# Fitting an Antibody Fv to a Surface of Mixed Charge

A site that sets acidic and basic side chains beside exposed leucines poses a chemical problem: a binder must cover the nonpolar surface while accommodating the charges around it. Here such a site is formed by helices and a loop of L-dopachrome isomerase from *Trichuris muris*. Every structure and binding outcome below comes from computational prediction, not measurement.

Target sequence: MPMITVASSVPADQIPVEFCSLLTDLLAAMLQKPRERVVVHLMSDQRVRVGNSDEPSVVASLSSIGKIGADFNQEHLNQLCSFFRKHLNVSPKNTVVRFVDLIPINVAWNGQLRDK

Starting Fv: VH: DVQLQESGPSLVKPSQTLSLTCSVTGDSIKNRAWSWIRKFPGNRLEYMGYVRYKNITFYNPSLKSRISITRDTSKNQYYLDLNSVTTEDTATYYCANIDRAYWGQGTLVTVSA VL: DIVLTQSPATLSVTPGNSVSLSCRASQSVFHFSHWYQQKSHESPRLLIKFTFLRESGIPSRFSGSGSGTDFTLSINSVETEDFGMYFCQQDPIDPETFGGGTKLEIK

Co-folded model of the target and the binder:
């Protein structure tokens, strides 16, 4: 089950209303998972600072059961950075992404663990 | 449903400014990004640019010295101004939202003396 | 600018047959390839976004595939309403660019 949290200093009224649905589509394509299994959590208007810059910034966490690791993460990062630049006007230098490979027993949805 | 409609002159003389309006209904333009795209004779499409909140813009570098995209949220409209046109600017002009789910009908603008 | 090269320029097909339309990018655009249909005197219509994902209301006979630099739009069992122009488009690398188009016409 792919999940992304996006914390950004960008104000809500500067974020396209379609941001979350477009990010769902991107993750579904990137991770080759059905859209209905993708979770997007956007937190706008956050106090986020990358280094000593006052520029708009993003701290994100992308988690998935599989498709995370050395063979995947750079491509994910490139696609996420392009997406955040286009839709949030946040440059890659102000974008931090944590990647988390989930163990199925540590993920639950719809009252069930994802250990299958 | 979101609808977009282009309006403006169909004929513009060389060296003049081409000015078009996109009227949007069914949603507010305030929180979305709005683009202009044109189609030349011969079916070549060109992305021109967009405007978004706080009038943040992007312009195709091929047009940067000539193009301006602005908006008026009180009228729910956004605008294209293309300066110093030539016959090579003859095209069908489209407005569209950022993800291209919604397009206007397009308006043919001919540039001729 | 990223050049998208579409081939063939024209594709003649008998309704009921299947076709594949090619789009090749001059450098990687990851999964940010999108496909549009434009019929005569109409606006472009988004068919496929992010290489694979059909837009709402698009028939299942349309599908997309590819990644990086090579992308394909497939139409399974072409119908008479499918004839027209098809464009690919990339958007992660500014400026956004379109391919030159493929005309799908009746054989």
């Amino acid at each position: 089950m792919p999940m992304i949290t996006v914390a950004s200093s960008v104000p809500a009224d500067q974020i396209p209303v379609e941001f979350c649905s477009l990010l769902t589509d991107l993750l579904a394509a990137m991770l080759q998972k059905p859209r209905e299994r993708v979770v997007v959590h956007l937190m706008s208007d956050q106090r986020v600072r990358v280094g000593n810059s006052d520029e708009p910034s993003v701290v994100a966490s992308l988690s998935s059961i599989g498709k995370i690791g050395a063979d995947f993460n750079q491509e994910h990062l490139n696609q996420l950075c392009s997406f955040f630049r286009k839709h949030l006007n946040v440059s890659p230098k102000n974008t931090v992404v944590r990647f988390v490979d989930l163990i199925p027993i540590n993920v639950a949805w719809n009252g069930q663990l994802r250990d299958k | 449903d979101v609808q977009l409609q282009e309006s403006g002159p169909s004929l513009v003389k060389p060296s003049q400014t081409l000015s078009l309006t996109c009227s949007v209904t069914g949603d507010s333009i305030k929180n979305r990004a709005w683009s202009w795209i044109r189609k030349f004779p011969g079916n070549r499409l060109e992305y021109m640019g967009y405007v978004r909140y706080k009038n943040i813009t992007f312009y195709n570098p091929s047009l940067k010295s000539r193009i301006s995209i602005t908006r008026d949220t009180s009228k729910n409209q956004y605008y294209l101004d293309l300066n110093s046109v030539t016959t090579e600017d003859t095209a069908t002009y489209y407005c569209a939202n950022i993800d291209r789910a919604y397009w206007g009908q397009g308006t043919l603008v001919t540039v001729s003396a | 600018d990223i050049v998208l090269t579409q081939s063939p320029a024209t594709l003649s097909v008998t309704p009921g047959n299947s076709v594949s339309l090619s789009c090749r990018a001059s450098q990687s655009v990851f999964h940010f390839s999108h496909w549009y249909q434009q019929k005569s005197h109409e606006s472009p219509r988004l068919l496929i976004k992010f290489t694979f994902l059909r837009e709402s209301g698009i028939p299942s006979r349309f599908s997309g595939s590819g990644s990086g630099t090579d992308f394909t739009l497939s139409i399974n069992s072409v119908e008479t309403e499918d004839f027209g122009m098809y464009f690919c488009q990339q958007d992660p690398i500014d400026p956004e660019t379109f391919g030159g188009g493929t005309k799908l016409e009746i054989k």

Numbering is sequential along each chain. Binder residues carry the label VH or VL, and unlabelled residues belong to the target. Each mutant is compared with the reference, the best design up to that point.

## The heavy-chain loops and CDR-L1

The first mutant carries VH D99R. In CDR-H3, VH Asp99 rests against Leu22 and lies near the like-charged Glu18. With this replacement, binding would probably be compromised. No reliable pose emerges, so contacts cannot explain the result, though arginine may be too long for the space.

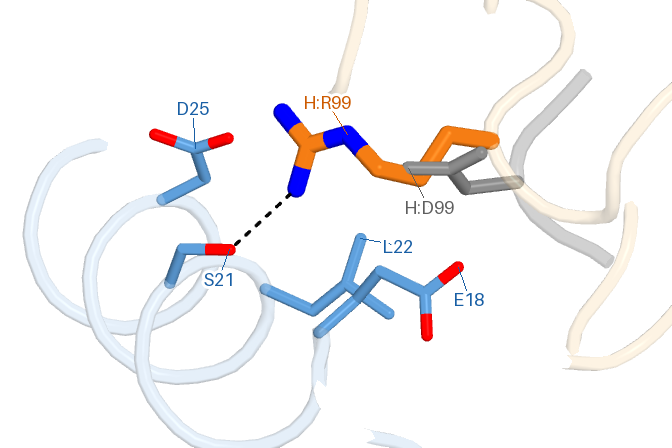
VH D99R is shown near Glu18, Leu22 and Asp25, with the old side chain gray, the new one orange and target residues blue. Throughout, dashed lines are the polar contacts of just the one model drawn; the text goes by what most predictions agree on, which may be fewer bonds.

The next mutant combines VH R52Y and VL R54I. VH Arg52 hydrogen-bonds to the backbone of Gln14 and His87, while VL Arg54 makes a backbone hydrogen bond to Arg35. As a result of the pair, predicted affinity is lost. The complex cannot be modelled with confidence, and either replacement could be responsible.

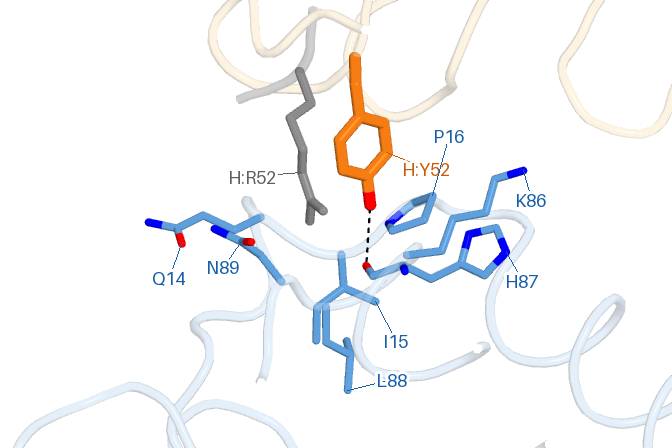
VH R52Y is shown with Gln14, Pro16, Lys86 and His87.

VH N31S is paired with VL F32L. VH Asn31 bonds to Val17, backbone to backbone, and VL Phe32 in CDR-L1 lies against Leu26 and Gln79. If both go ahead, the reference is expected to be roughly matched, so it stays. The serine only grazes Ile15 through Val17, while the leucine retains contact with Gln79, which may suffice.

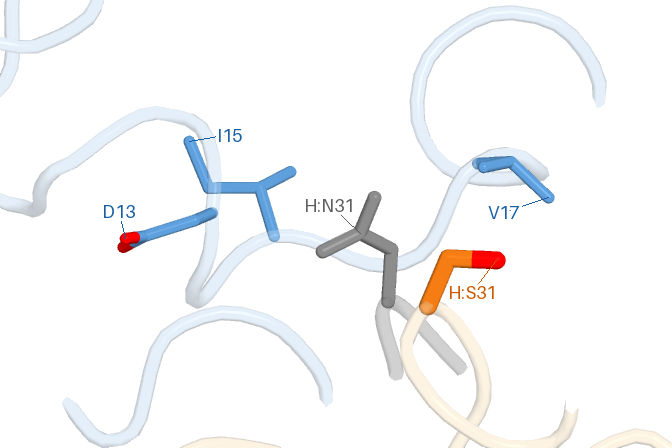
VH N31S is shown with Asp13, Ile15 and Val17.

VL F32P exchanges the same ring over Leu26 and Gln79 for proline. The predicted effect on binding is detrimental. No dependable pose is found; proline, which restricts the backbone and lacks an amide hydrogen, may distort the loop.

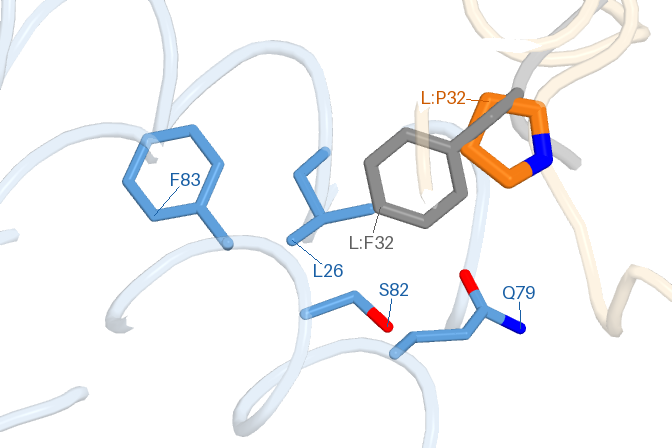
VL F32P is shown with Leu26, Gln79, Ser82 and Phe83.

When VL F32H puts a polar ring in that phenylalanine's place, modelled binding holds about steady, and the reference is kept. Histidine hydrogen-bonds to Gln79, while VL His31 loses a bond to that residue. Packing gained by VH at Gln14, Val17 and Asn89 may offset contacts that VL loses at Asp25 and Arg35.

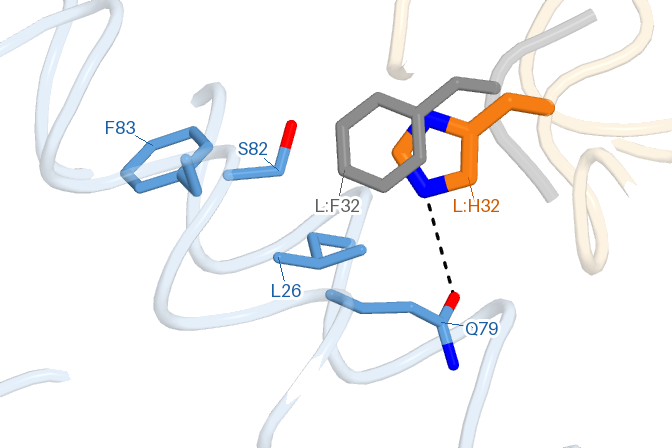
VL F32H is shown with Leu26, Gln79, Ser82 and Phe83.

## Around Glu18, Lys86 and His87

VH D99N with VL E96L removes the acid beside Glu18 and Leu22 as well as a CDR-L3 acid that forms a salt bridge with Lys86. If both were made, binding would probably be compromised. The pose is uncertain, and this mutant alone cannot separate the replacements.

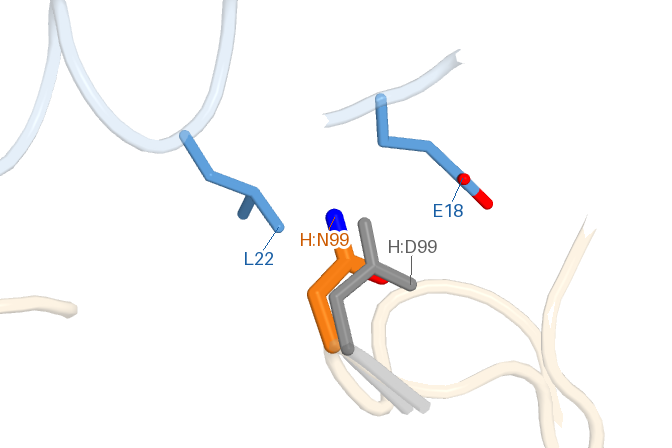
VH D99N is shown with Glu18 and Leu22.

VH R52A truncates the CDR-H2 arginine that reaches the backbone of Gln14 and His87. As a result, computed affinity is lost. As in the mutant with tyrosine here, no convincing pose remains, suggesting that arginine's reach and hydrogen-bond donors help anchor the Fv.

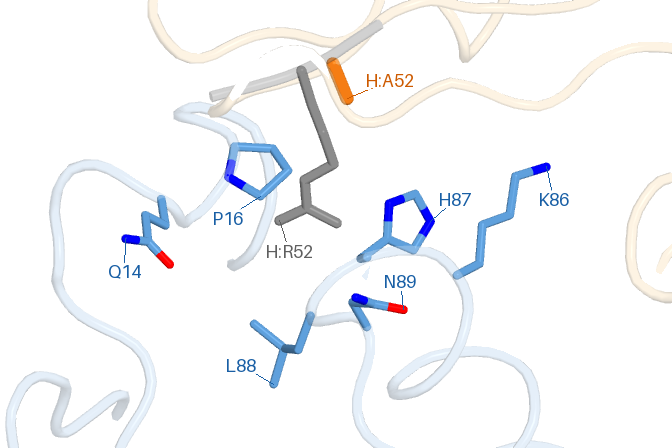
VH R52A is shown with Gln14, Pro16, Lys86 and His87.

VH R32N replaces a CDR-H1 arginine that leans on Val17 and pairs with the charge of Glu18. If it goes ahead, the reference is predicted to be about equalled, and so remains. Asparagine touches Pro16, and VH Arg100 leaves the like-charged Lys86 for Glu18, although VH Ile98 loses contact with Lys86. Reduced repulsion may compensate for the missing salt bridge.

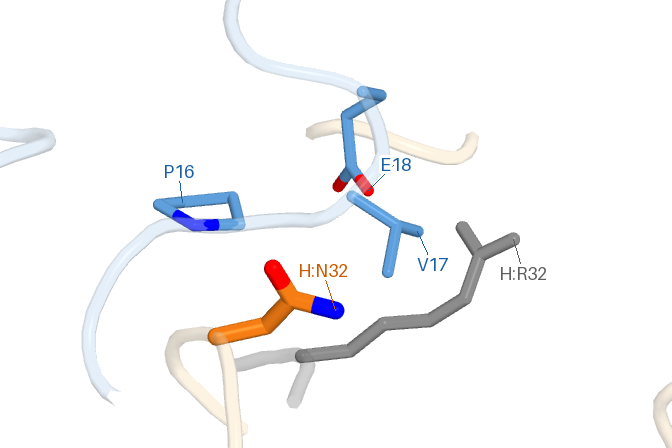
VH R32N is shown with Pro16, Val17 and Glu18.

VH R32S substitutes a smaller residue for the same arginine. The predicted effect is favorable, and this mutant becomes the reference. VH Arg100 and VH Ile98 change contacts as they do with asparagine, but serine also hydrogen-bonds to Glu18, and VH Asp99 settles against that residue. Serine plausibly relieves the repulsion while still giving Glu18 a polar partner.

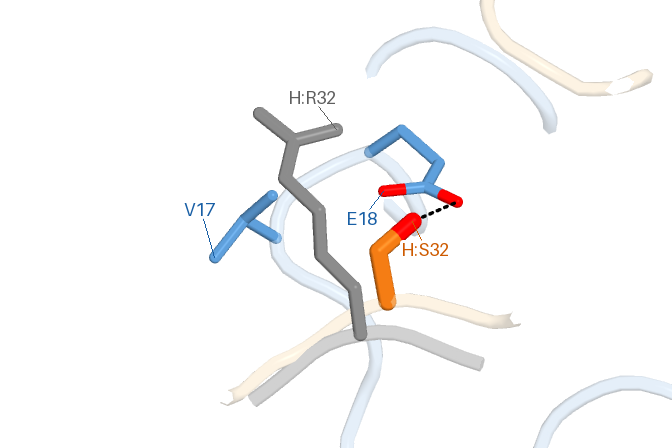
VH R32S is shown with Val17 and Glu18.

VL D91S removes a CDR-L3 aspartate that, in this reference, forms a salt bridge with Lys86. When it is introduced, predicted binding improves, and the replacement is carried forward. Serine makes a backbone hydrogen bond to Lys86, and VL Asp94 takes over the salt bridge. The loop may have held more acids than this lysine could usefully engage.

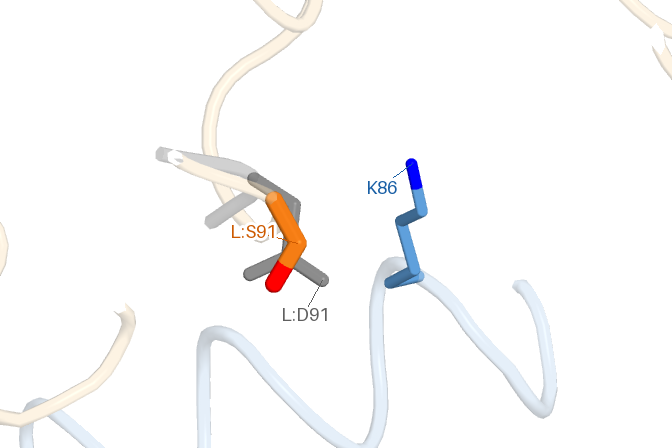
VL D91S is shown with Lys86.

VH D99N now appears alone, where the aspartate touches Glu18 and Leu22. If it were made, binding would probably be little changed, so it is not adopted. Asparagine preserves the packing and hydrogen-bonds to Glu18, suggesting that fit matters more than negative charge. This points to VL E96L as the likelier cause of the earlier pair's decline, although the reference has since changed.

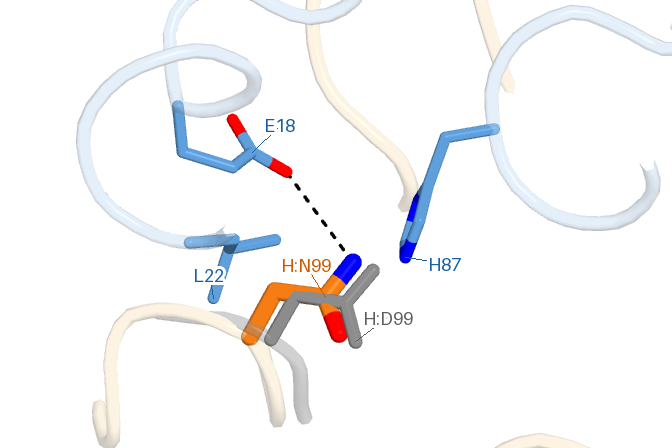
VH D99N is shown with Glu18, Leu22 and His87.

## The light chain at Asp25 and Arg35

VL K49Y alters a framework lysine that lies against Asp25 and forms a salt bridge with it, close to the like-charged Arg35. As a result, much predicted affinity is lost. Tyrosine still touches Asp25 and hydrogen-bonds to it, but a bulky neutral ring apparently cannot replace the ion pair. At Lys86, the VL Ser91 bond also gives way to packing by VL Pro92.

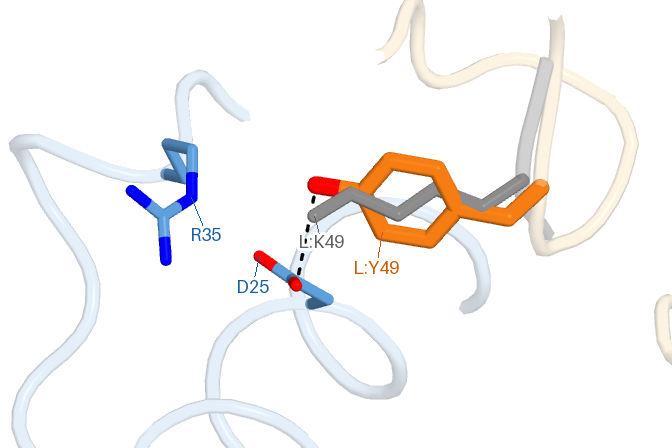
VL K49Y is shown with Asp25 and Arg35.

VL L53I and VL S91E change a leucine resting on Asp25 and the serine bonded to Lys86. When they enter the reference, modelled binding declines. Isoleucine contacts Arg35 instead, and glutamate pairs with Lys86 at the expense of VL Asp94. This fits the idea of surplus acid in CDR-L3, though the isoleucine may contribute.

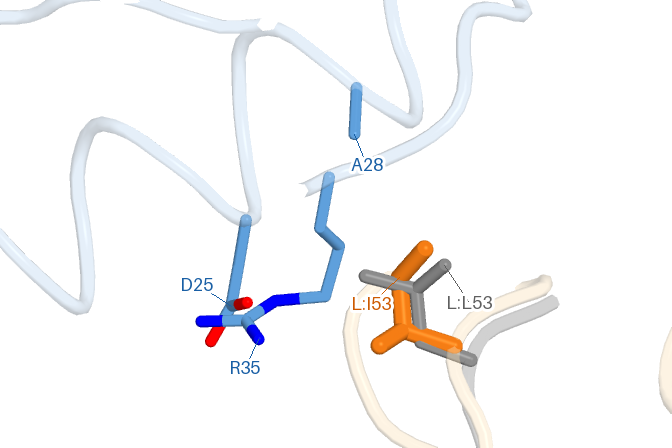
VL L53I is shown with Asp25, Ala28 and Arg35.

## The Asp13 loop and the neighboring helices

VH S32Y and VH Y53S replace the serine bonded to Glu18 and a CDR-H2 tyrosine lying against Gln14. Their predicted effect is strongly detrimental. The new tyrosine covers Val17 and Glu18, the new serine scarcely reaches Asp13 and Gln14, and VH Asn31 loses its backbone bond to Val17. Crowding at one position, a gap at the other, or both may be responsible.

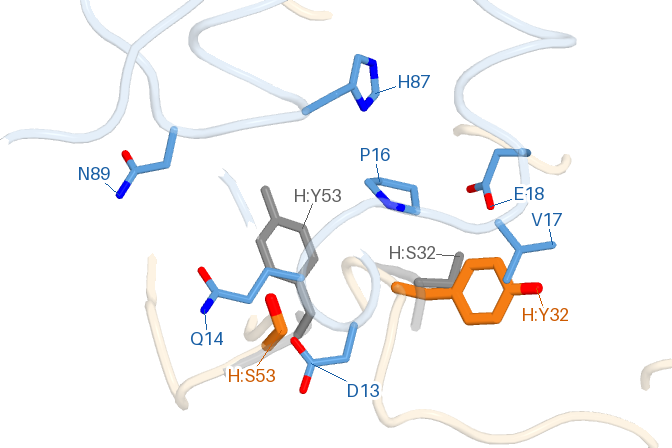
VH Y53S and VH S32Y are shown with Asp13, Gln14, Val17 and Glu18.

VL P92E and VL I93T change adjacent CDR-L3 residues. The proline only brushes Ser82 and Lys86, and the isoleucine has no persistent target contact. When both are introduced, predicted binding improves, giving a new reference. Glutamate lies against Ser82 and hydrogen-bonds to it, while VL His31 reaches Ala29 and VL Ser91 loses its bond to Lys86. The new polar contact may help, but threonine, which makes no lasting contact, could also act through loop shape.

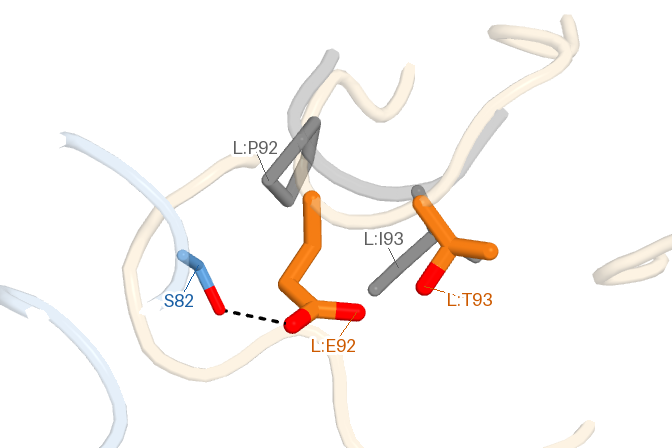
VL P92E and VL I93T are shown with Ser82.

VH Y53K and VL F32S each remove an aromatic ring. VH Tyr53 touches Gln14 and hydrogen-bonds to its backbone, while VL Phe32 covers Leu26, Gln79 and Ser82. If both were made, binding would probably be severely compromised. Lysine engages Asp13 and its backbone, but serine hardly reaches Gln79, and VL His31 loses contacts with Ala29 and Gln79. Since leucine and histidine are tolerated at VL position 32, lost bulk is a plausible cause, though the lysine may share the blame.

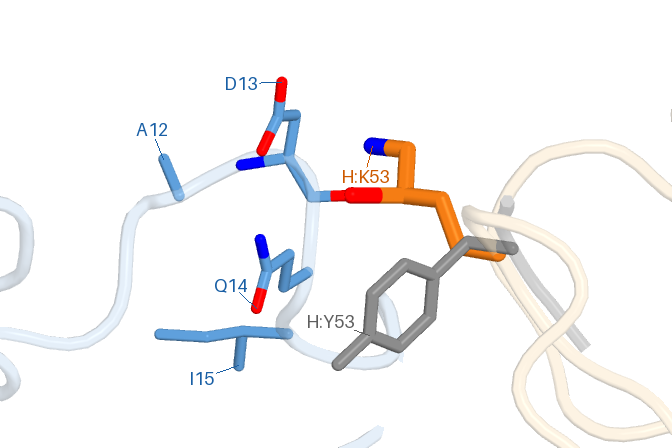
VH Y53K is shown with Ala12, Asp13, Gln14 and Ile15.

VH Y53Q and VL F52V replace the same tyrosine at Gln14 and a CDR-L2 phenylalanine resting on Ala29. As a result, predicted affinity is gained, and both are kept. Glutamine lies along Asp13 and Gln14 and hydrogen-bonds to the Ile15 backbone, while valine maintains the Ala29 contact. In addition, VH Arg52 bonds to the His87 backbone, VH Lys54 pairs with Asp13, and VL His31 reaches Met30. Slimmer side chains may let the Fv sit closer, but neither replacement can be credited alone.

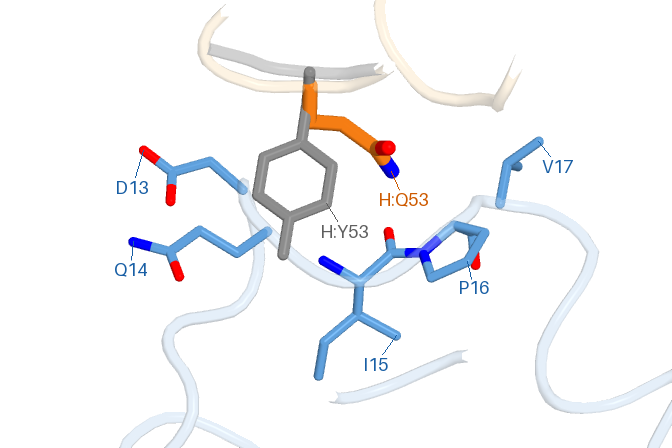
VH Y53Q is shown with Asp13, Gln14 and Ile15.

## The whole interface

The best design carries VH R32S and Y53Q with VL F52V, D91S, P92E and I93T. It is predicted to bind far better than the starting Fv, and its interface is modelled with confidence.

Final Fv: VH: DVQLQESGPSLVKPSQTLSLTCSVTGDSIKNSAWSWIRKFPGNRLEYMGYVRQKNITFYNPSLKSRISITRDTSKNQYYLDLNSVTTEDTATYYCANIDRAYWGQGTLVTVSA VL: DIVLTQSPATLSVTPGNSVSLSCRASQSVFHFSHWYQQKSHESPRLLIKFTVLRESGIPSRFSGSGSGTDFTLSINSVETEDFGMYFCQQSETDPETFGGGTKLEIK

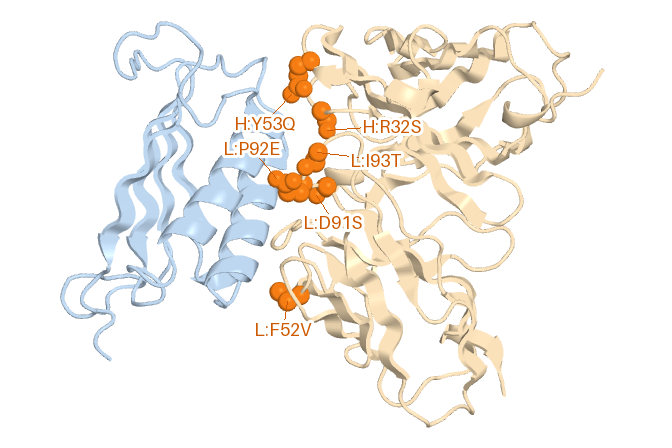
The final complex is shown with the target pale blue, the binder pale orange and side chains that differ from the start as orange spheres.

The predictions favor a nonpolar center bordered by well-placed polar groups. VL Phe32 and VL Phe50 together cover Leu22, Leu26 and Phe83, and VL position 32 appears to need a substantial side chain, though not necessarily an aromatic one. The best-supported anchors are VH Arg52, bonding to target backbone, and VL Lys49, pairing with Asp25.

Near Glu18, the models prefer serine at VH position 32 and accept aspartate or asparagine at VH position 99. In CDR-L3, the placement of acids seems decisive: serine is favored at VL position 91, VL Asp94 and VL Glu96 pair with Lys86, and VL Glu92 reaches Ser82 and Arg85. That last glutamate, like VL Thr93, VH Gln53 and VL Val52, is supported only as part of a pair.

The predictions disfavor proline at VL position 32, arginine at VH position 99 and the loss of either anchor. On the weaker evidence of paired replacements, they also argue against serine at VL position 32, glutamate at VL position 91, leucine at VL position 96, tyrosine at VH position 32, and serine or lysine at VH position 53.